Researcher: How does a small binder grip a site where exposed strand backbone lies among aromatic rings and acidic side chains? It has to cover greasy surfaces while finding partners for polar groups. The target is a glyoxalase-related protein domain-containing protein from Legionella pneumophila.

Target sequence: MTSLIEFKKQAKILRDFLGQKNHDITHSSCLEAIAIMNGFKNWNTMSGIFAKNGNALEKRSKTWICDTCGGLIQKPEEGWVEWIVSVPKNEAYGLRLAHRAGYGSNGSSCQYNEELVYKQYGGIINDGELSWYLGDGGLMLLLTLLEEQQIPQDQVLEMIKRLHIPEYEHARRHFNE

Starting minibinder: MIRVRVTVDVRPGEDRYVRVHVDDDEGPAYISILVVWEPDDDGDLRPVVYAKVNAPVPVEYEVRVDPVEVD

Predicted complex (target, then binder):
């Protein structure tokens, strides 16, 4: 089922509701209202975009917060998931989401630096692309990390909430202010 | 499955941290390798290797350390 079909259903529901209130509004006018409510200039523009990209609504407006700089990660390819493993004890810590190199603010890398991690923290970096941890496959990878019990479970659970619970990433800014 | 062999050239007594980005048909893998040098009971330096690999698919990997011939 495409999101365009859902918007058409919403327009019909809107028309039926207004009709119950004695407002005789055309279906075309209700489609225009739905388009405007979703930030498009008109229905033809919205329907054209969605016809070419059947799930474009699923991809829009999801952003994340970089744990290093506090700035936005606006696309999956801009994000980096990383943690430190201490040597020789093999204890994992510091799971975070950061800008991938080249995308951080002020030209500085938001990622862990290998020399700093080894020489000052006694560790080695484990990391990967944000896109790996999104979607159903990404949830499975995070659940695998949780089952392995090397990274503290509260850190993995928090990352699961940040990446897979709608609205959580931005809502969490207001927790325990 | 991604299969990787990495050879790290090292000088005895010189710690080495290497990051490897593997571009495979099944997807990327990122490998961090740390070689540190520890004396044995006779005072001879021995390399110790730590490695971590991450990928969205299973990875088989092997790390070999090739010391510079000075020993």
């Amino acid at each position: 089922m495409t999101s365009l079909i859902e918007f058409k259903k919403q327009a019909k529901i809107l028309r039926d509701f207004l009709g119950q209130k004695n407002h005789d509004i055309t279906h075309s006018s209700c489609l225009e209202a739905i388009a405007i409510m979703n930030g498009f200039k008109n229905w033809n523009t919205m329907s054209g975009i969605f016809a070419k990209n059947g799930n474009a609504l699923e991809k829009r407006s999801k952003t994340w917060i970089c744990d290093t700089c506090g700035g936005l990660i606006q696309k999956p390819e801009e994000g980096w998931v990383e943690w430190i493993v201490s040597v020789p004890k093999n204890e994992a810590y510091g799971l975070r989401l950061a800008h991938r190199a080249g995308y951080g603010s002020n030209g500085s890398s938001c990622q862990y630096n290998e020399e700093l991690v080894y020489k000052q923290y006694g560790g080695i970096i484990n990391d990967g692309e944000l896109s790996w941890y999104l979607g159903d496959g990404g949830l499975m990878l995070l659940l695998t990390l949780l089952e392995e019990q090397q990274i503290p479970q509260d850190q993995v659970l928090e990352m699961i909430k940040r990446l897979h619970i709608p609205e959580y990433e931005h809502a969490r800014r207001h927790f325990n202010e | 499955m991604i299969r990787v062999r990495v050879t790290v050239d090292v000088r005895p007594g010189e710690d080495r941290y290497v990051r490897v980005h593997v571009d495979d048909d099944e997807g990327p893998a990122y490998i961090s390798i740390l070689v540190v040098w520890e004396p044995d009971d006779d005072g001879d330096l021995r390399p110790v290797v730590y490695a971590k690999v991450n990928a969205p698919v299973p990875v088989e990997y092997e790390v070999r350390v090739d010391p510079v011939e000075v020993d």

Modeller: The binder lays its strands against that surface. All structures and binding effects here are predictions, not experimental findings.

Researcher: What happens to binding if we go with P28R and Y30L in the binder's third strand?

Modeller: Predicted binding gets much weaker. Binder P28 rests on target W132, while binder Y30 contacts target W80, E129 and W132 and hydrogen-bonds to R100 and E129. The variant has no reliable bound arrangement. Leucine cannot make those hydrogen bonds, but either mutation could be responsible.

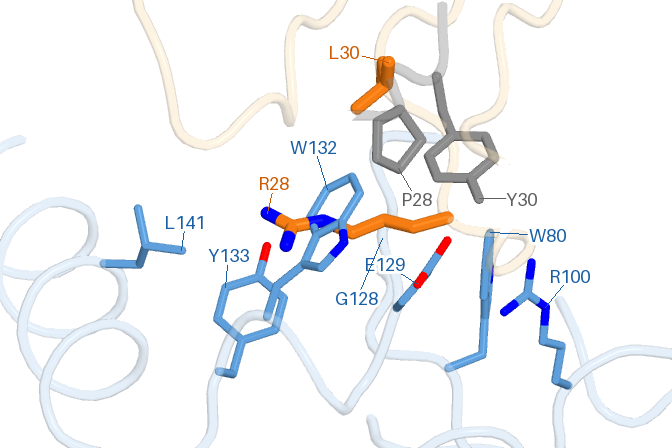
P28R and Y30L overlaid on the earlier pose near target W80, R100, E129 and W132, with old side chains gray, new ones orange and target residues blue. Here and below, any dashes link polar atoms that lie close in one sampled model; the text counts only contacts that most of the models share.

Researcher: Judge the V36R variant: does binding drop?

Modeller: No, it is predicted to hold steady. Valine and arginine both lean on target Y118 from the third strand, and arginine gains no salt bridge. The starting design remains the current lead.

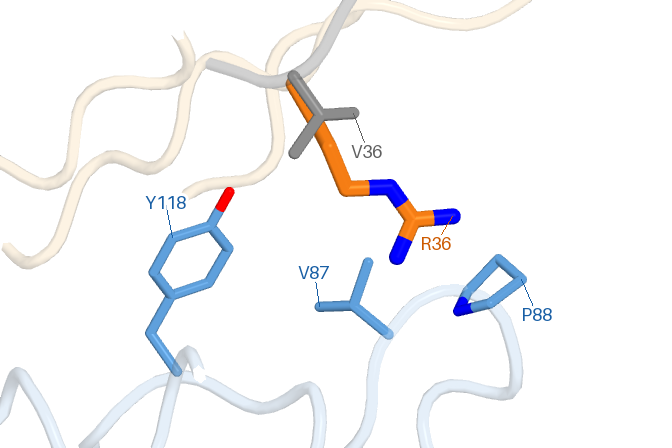
V36R beside target V87, P88 and Y118.

Researcher: How does R19E compare with the current lead in affinity?

Modeller: It falls far short in the predictions. Binder R19, on the second strand, forms a salt bridge with target D127, and with glutamate there the binder cannot be placed with confidence. An attraction has probably become a repulsion.

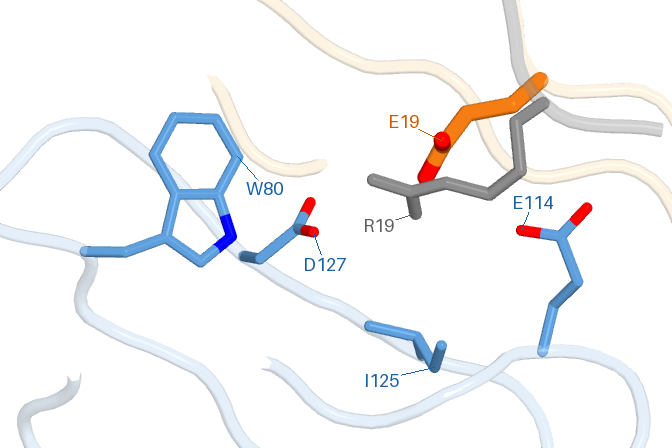
R19E overlaid on the earlier pose near target E114 and D127.

Researcher: Say whether I33M with N54L raises binding.

Modeller: It doesn't; it sharply lowers predicted binding. Binder I33 only grazes target I124, but N54, on the fourth strand, hydrogen-bonds to the target's D127 backbone and Y133. No convincing complex emerges. Losing the amide is a plausible cause, though neither mutation is tested alone.

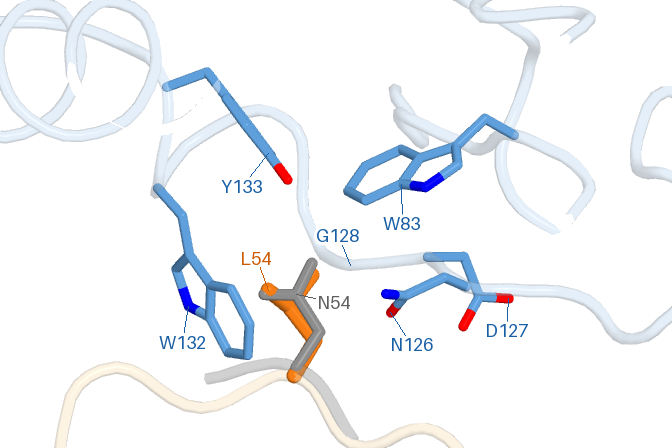
N54L among target D127, W132 and Y133.

Researcher: What happens with L34I and A51L?

Modeller: Modelled binding gets far weaker. Binder L34, on the third strand, sits against target Y118, and A51, on the fourth, just brushes target I124. The variant's placement is uncertain. Altered branching or added bulk may spoil the fit.

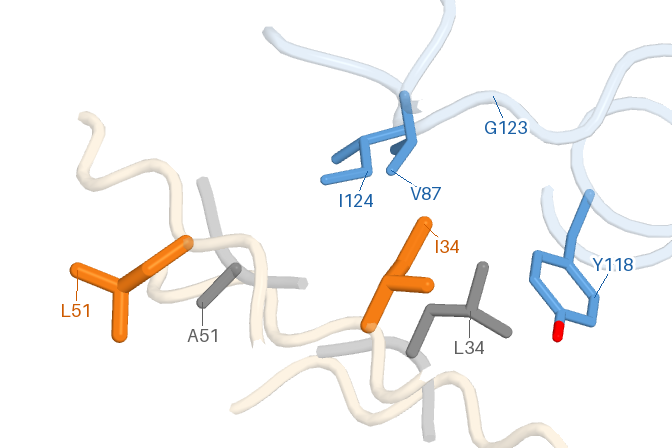
L34I and A51L near target V87, Y118 and I124.

Researcher: Judge S32L: does binding drop?

Modeller: Yes, predicted binding drops steeply. Binder S32, on the third strand, touches target I124 and hydrogen-bonds to the I125 backbone. Leucine leaves no dependable pose, perhaps because a bulky, nonpolar side chain obstructs that close approach.

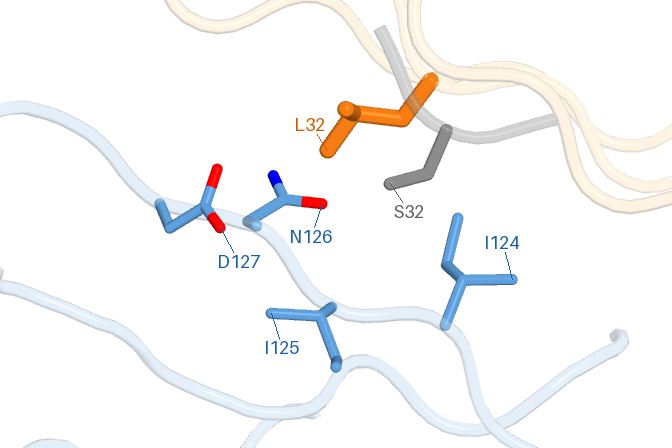
S32L beside target I124, I125 and N126.

Researcher: How does Y17H compare with the current lead?

Modeller: Its expected affinity falls far short. From the second strand, binder Y17 lies against target E114, Y118 and I124 and hydrogen-bonds to the I125 backbone. The variant finds no clear docking position; the shorter histidine presumably cannot supply the same reach and packing.

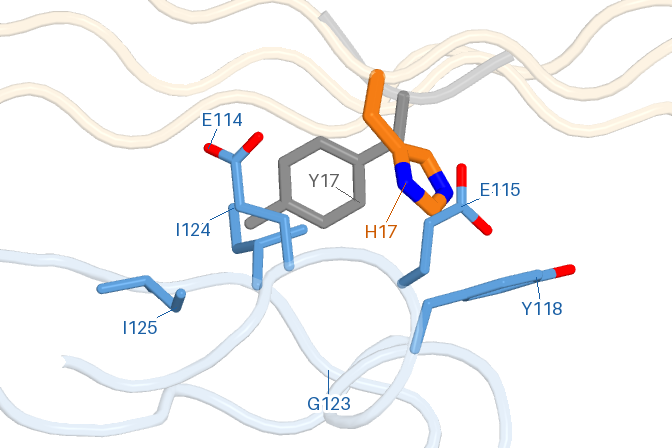
Y17H among target E114, Y118, I124 and I125.

Researcher: Say whether S32A with Y50L raises binding.

Modeller: It doesn't; computed binding is much lower. Binder position 32 loses its hydroxyl near target I125, and position 50, on the fourth strand, loses the ring covering target V87 and P88. No trustworthy pose remains, and either loss could matter.

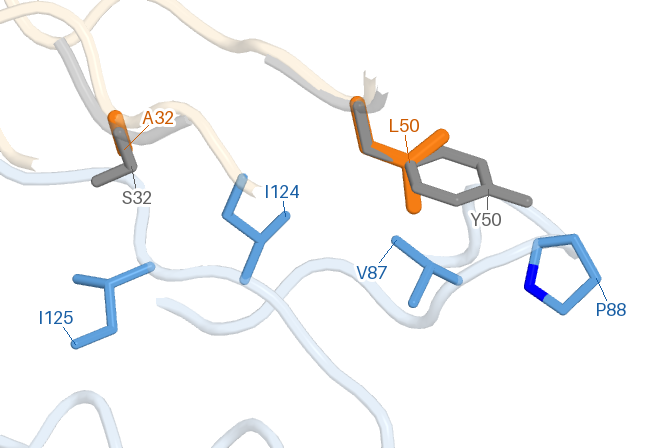
S32A and Y50L overlaid on the earlier pose near target V87, P88, I124 and I125.

Researcher: What happens if we go with A55S?

Modeller: Predicted binding improves, and this variant becomes the current lead. In this binder loop, alanine and serine alike only skim target W132, so the contacts don't explain the gain.

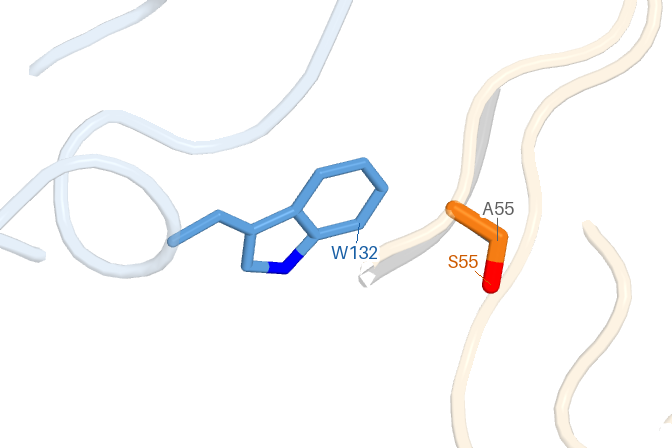
A55S beside target W132.

Researcher: Judge P56V: does binding drop?

Modeller: Yes, it is predicted to drop sharply. Proline and valine both contact target W132 from the same binder loop, so the contact itself offers no explanation. Valine's branching next to the backbone may suit this loop poorly.

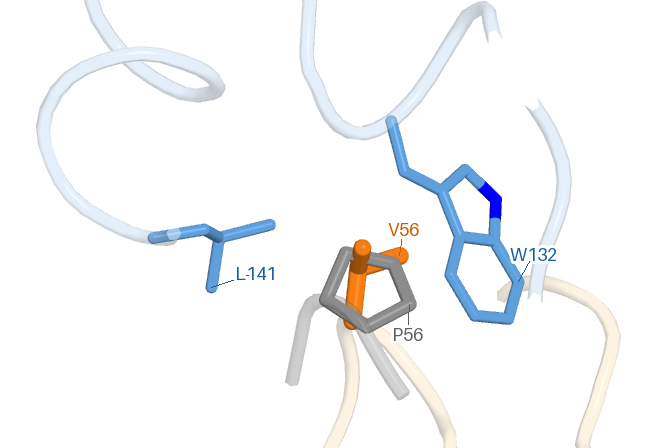
P56V near target W132 and L141.

Researcher: How does S55G compare with the current lead?

Modeller: It falls short in predicted affinity. Glycine keeps the faint touch on target W132 and adds one on L141. Elsewhere, binder R19 gains packing against target E114, but binder Y30 and N54 lose theirs against target E129 and W132, respectively. A more flexible loop might unsettle the nearby strands. Serine stays.

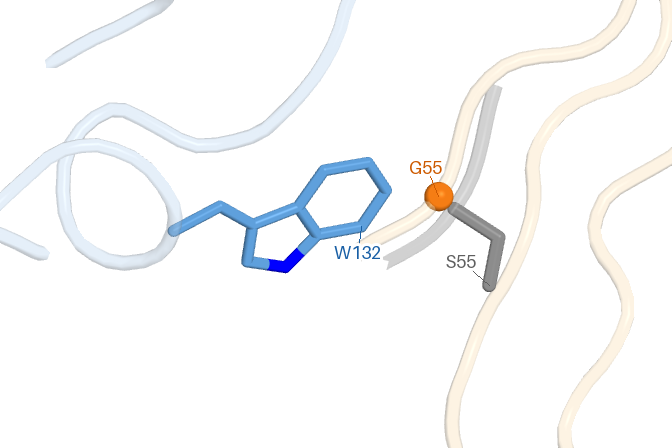
S55G beside target W132.

Researcher: Say whether P28K with K52A raises binding.

Modeller: It does, in the predictions. Binder position 28 trades packing on target W132 for a salt bridge with E129. On the fourth strand, alanine gives up lysine's contact with target V85 and hydrogen bond to N90, but still meets I124 and N126. The new charge pair or the smaller side chain could help; their effects aren't separated. Both mutations join A55S in the current lead.

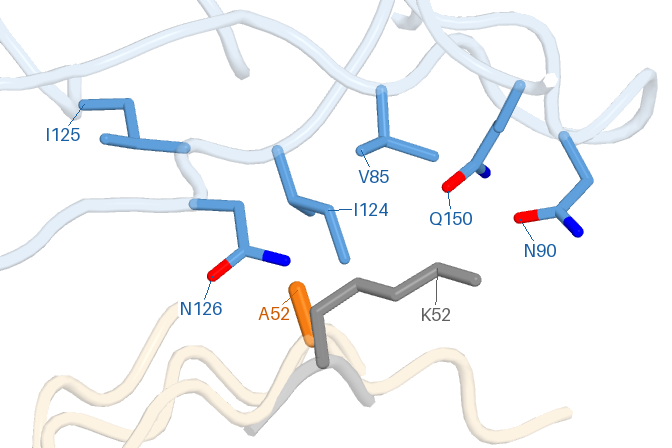
K52A among target V85, N90, I124 and N126.

Researcher: What happens with P56L?

Modeller: Nothing really; predicted binding is roughly unchanged, and proline stays. Leucine keeps the contact with target W132 and also reaches L141, without clear benefit. This suggests that valine's trouble lies in its shape more than in the loss of proline, though the two mutations are made on different leads.

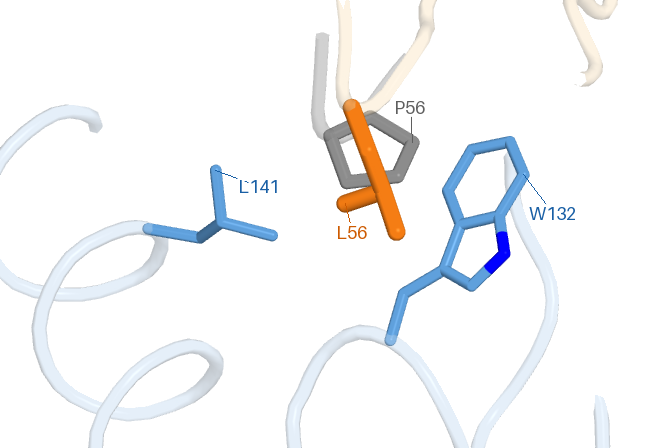
P56L near target W132 and L141.

Researcher: Judge R19L: does binding drop?

Modeller: Yes, modelled binding drops greatly. In the current lead, binder R19 forms salt bridges with target E114 and D127, whereas the leucine variant has no credible bound pose. Since neutral and acidic replacements both fare badly, the positive charge itself probably matters.

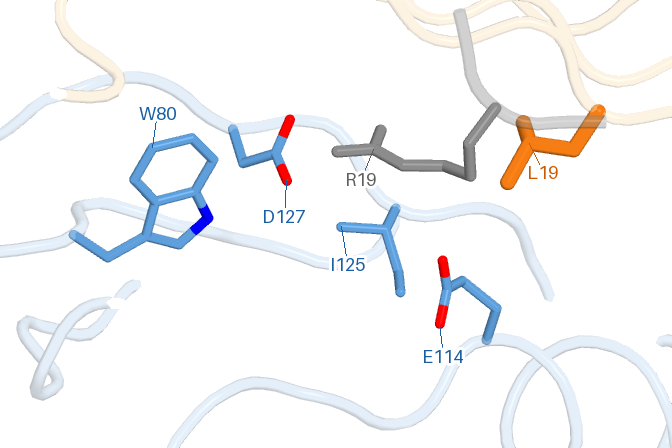
R19L overlaid on the earlier pose near target E114 and D127.

Researcher: How does L34W compare with the current lead?

Modeller: Its predicted affinity falls short. Binder L34 now contacts target V87, Y118 and I124. Tryptophan keeps these and adds G122 and G123, but binder D15 loses its packing against target Y118. The large ring may crowd this patch despite touching more of it.

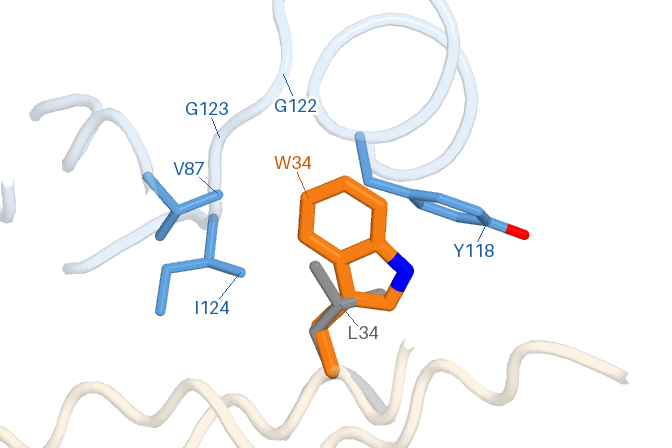
L34W among target V87, Y118, G122, G123 and I124.

Researcher: Which design is best overall?

Modeller: The one carrying P28K, K52A and A55S. It is predicted to bind far better than the start, and its interface is modelled with confidence.

Final sequence: MIRVRVTVDVRPGEDRYVRVHVDDDEGKAYISILVVWEPDDDGDLRPVVYAAVNSPVPVEYEVRVDPVEVD

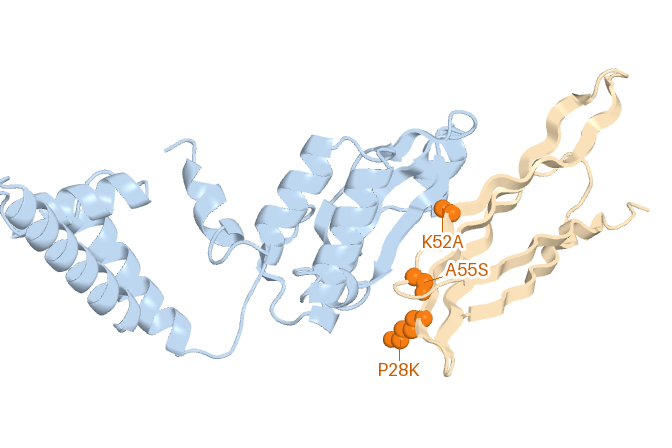
The final complex, with the target pale blue, the binder pale orange and side chains that differ from the start as orange spheres.

Researcher: What does this target want from a binder?

Modeller: The predictions favor positive charge facing its acids: binder R19 by target E114 and D127 and, less certainly, binder K28 by target E129. They also favor hydrogen bonds to its backbone, from binder Y17 and a small, polar S32 to target I125, and from binder N54 to target D127.

Around these, the favored design sets binder Y30 against target W80 and W132, binder Y50 against target V87 and P88, and a medium-sized L34 against target Y118. Alanine is accommodated at binder position 52, serine is preferred at 55, and proline or leucine suits 56. The evidence for positions 28, 30, 50, 52 and 54 comes only from paired mutations.

Avoid removing the binder's positive charge at 19, swapping tyrosine for histidine at 17, adding bulk at 32 or 34, and placing glycine at 55 or valine at 56. Extra contacts alone do not ensure stronger predicted binding.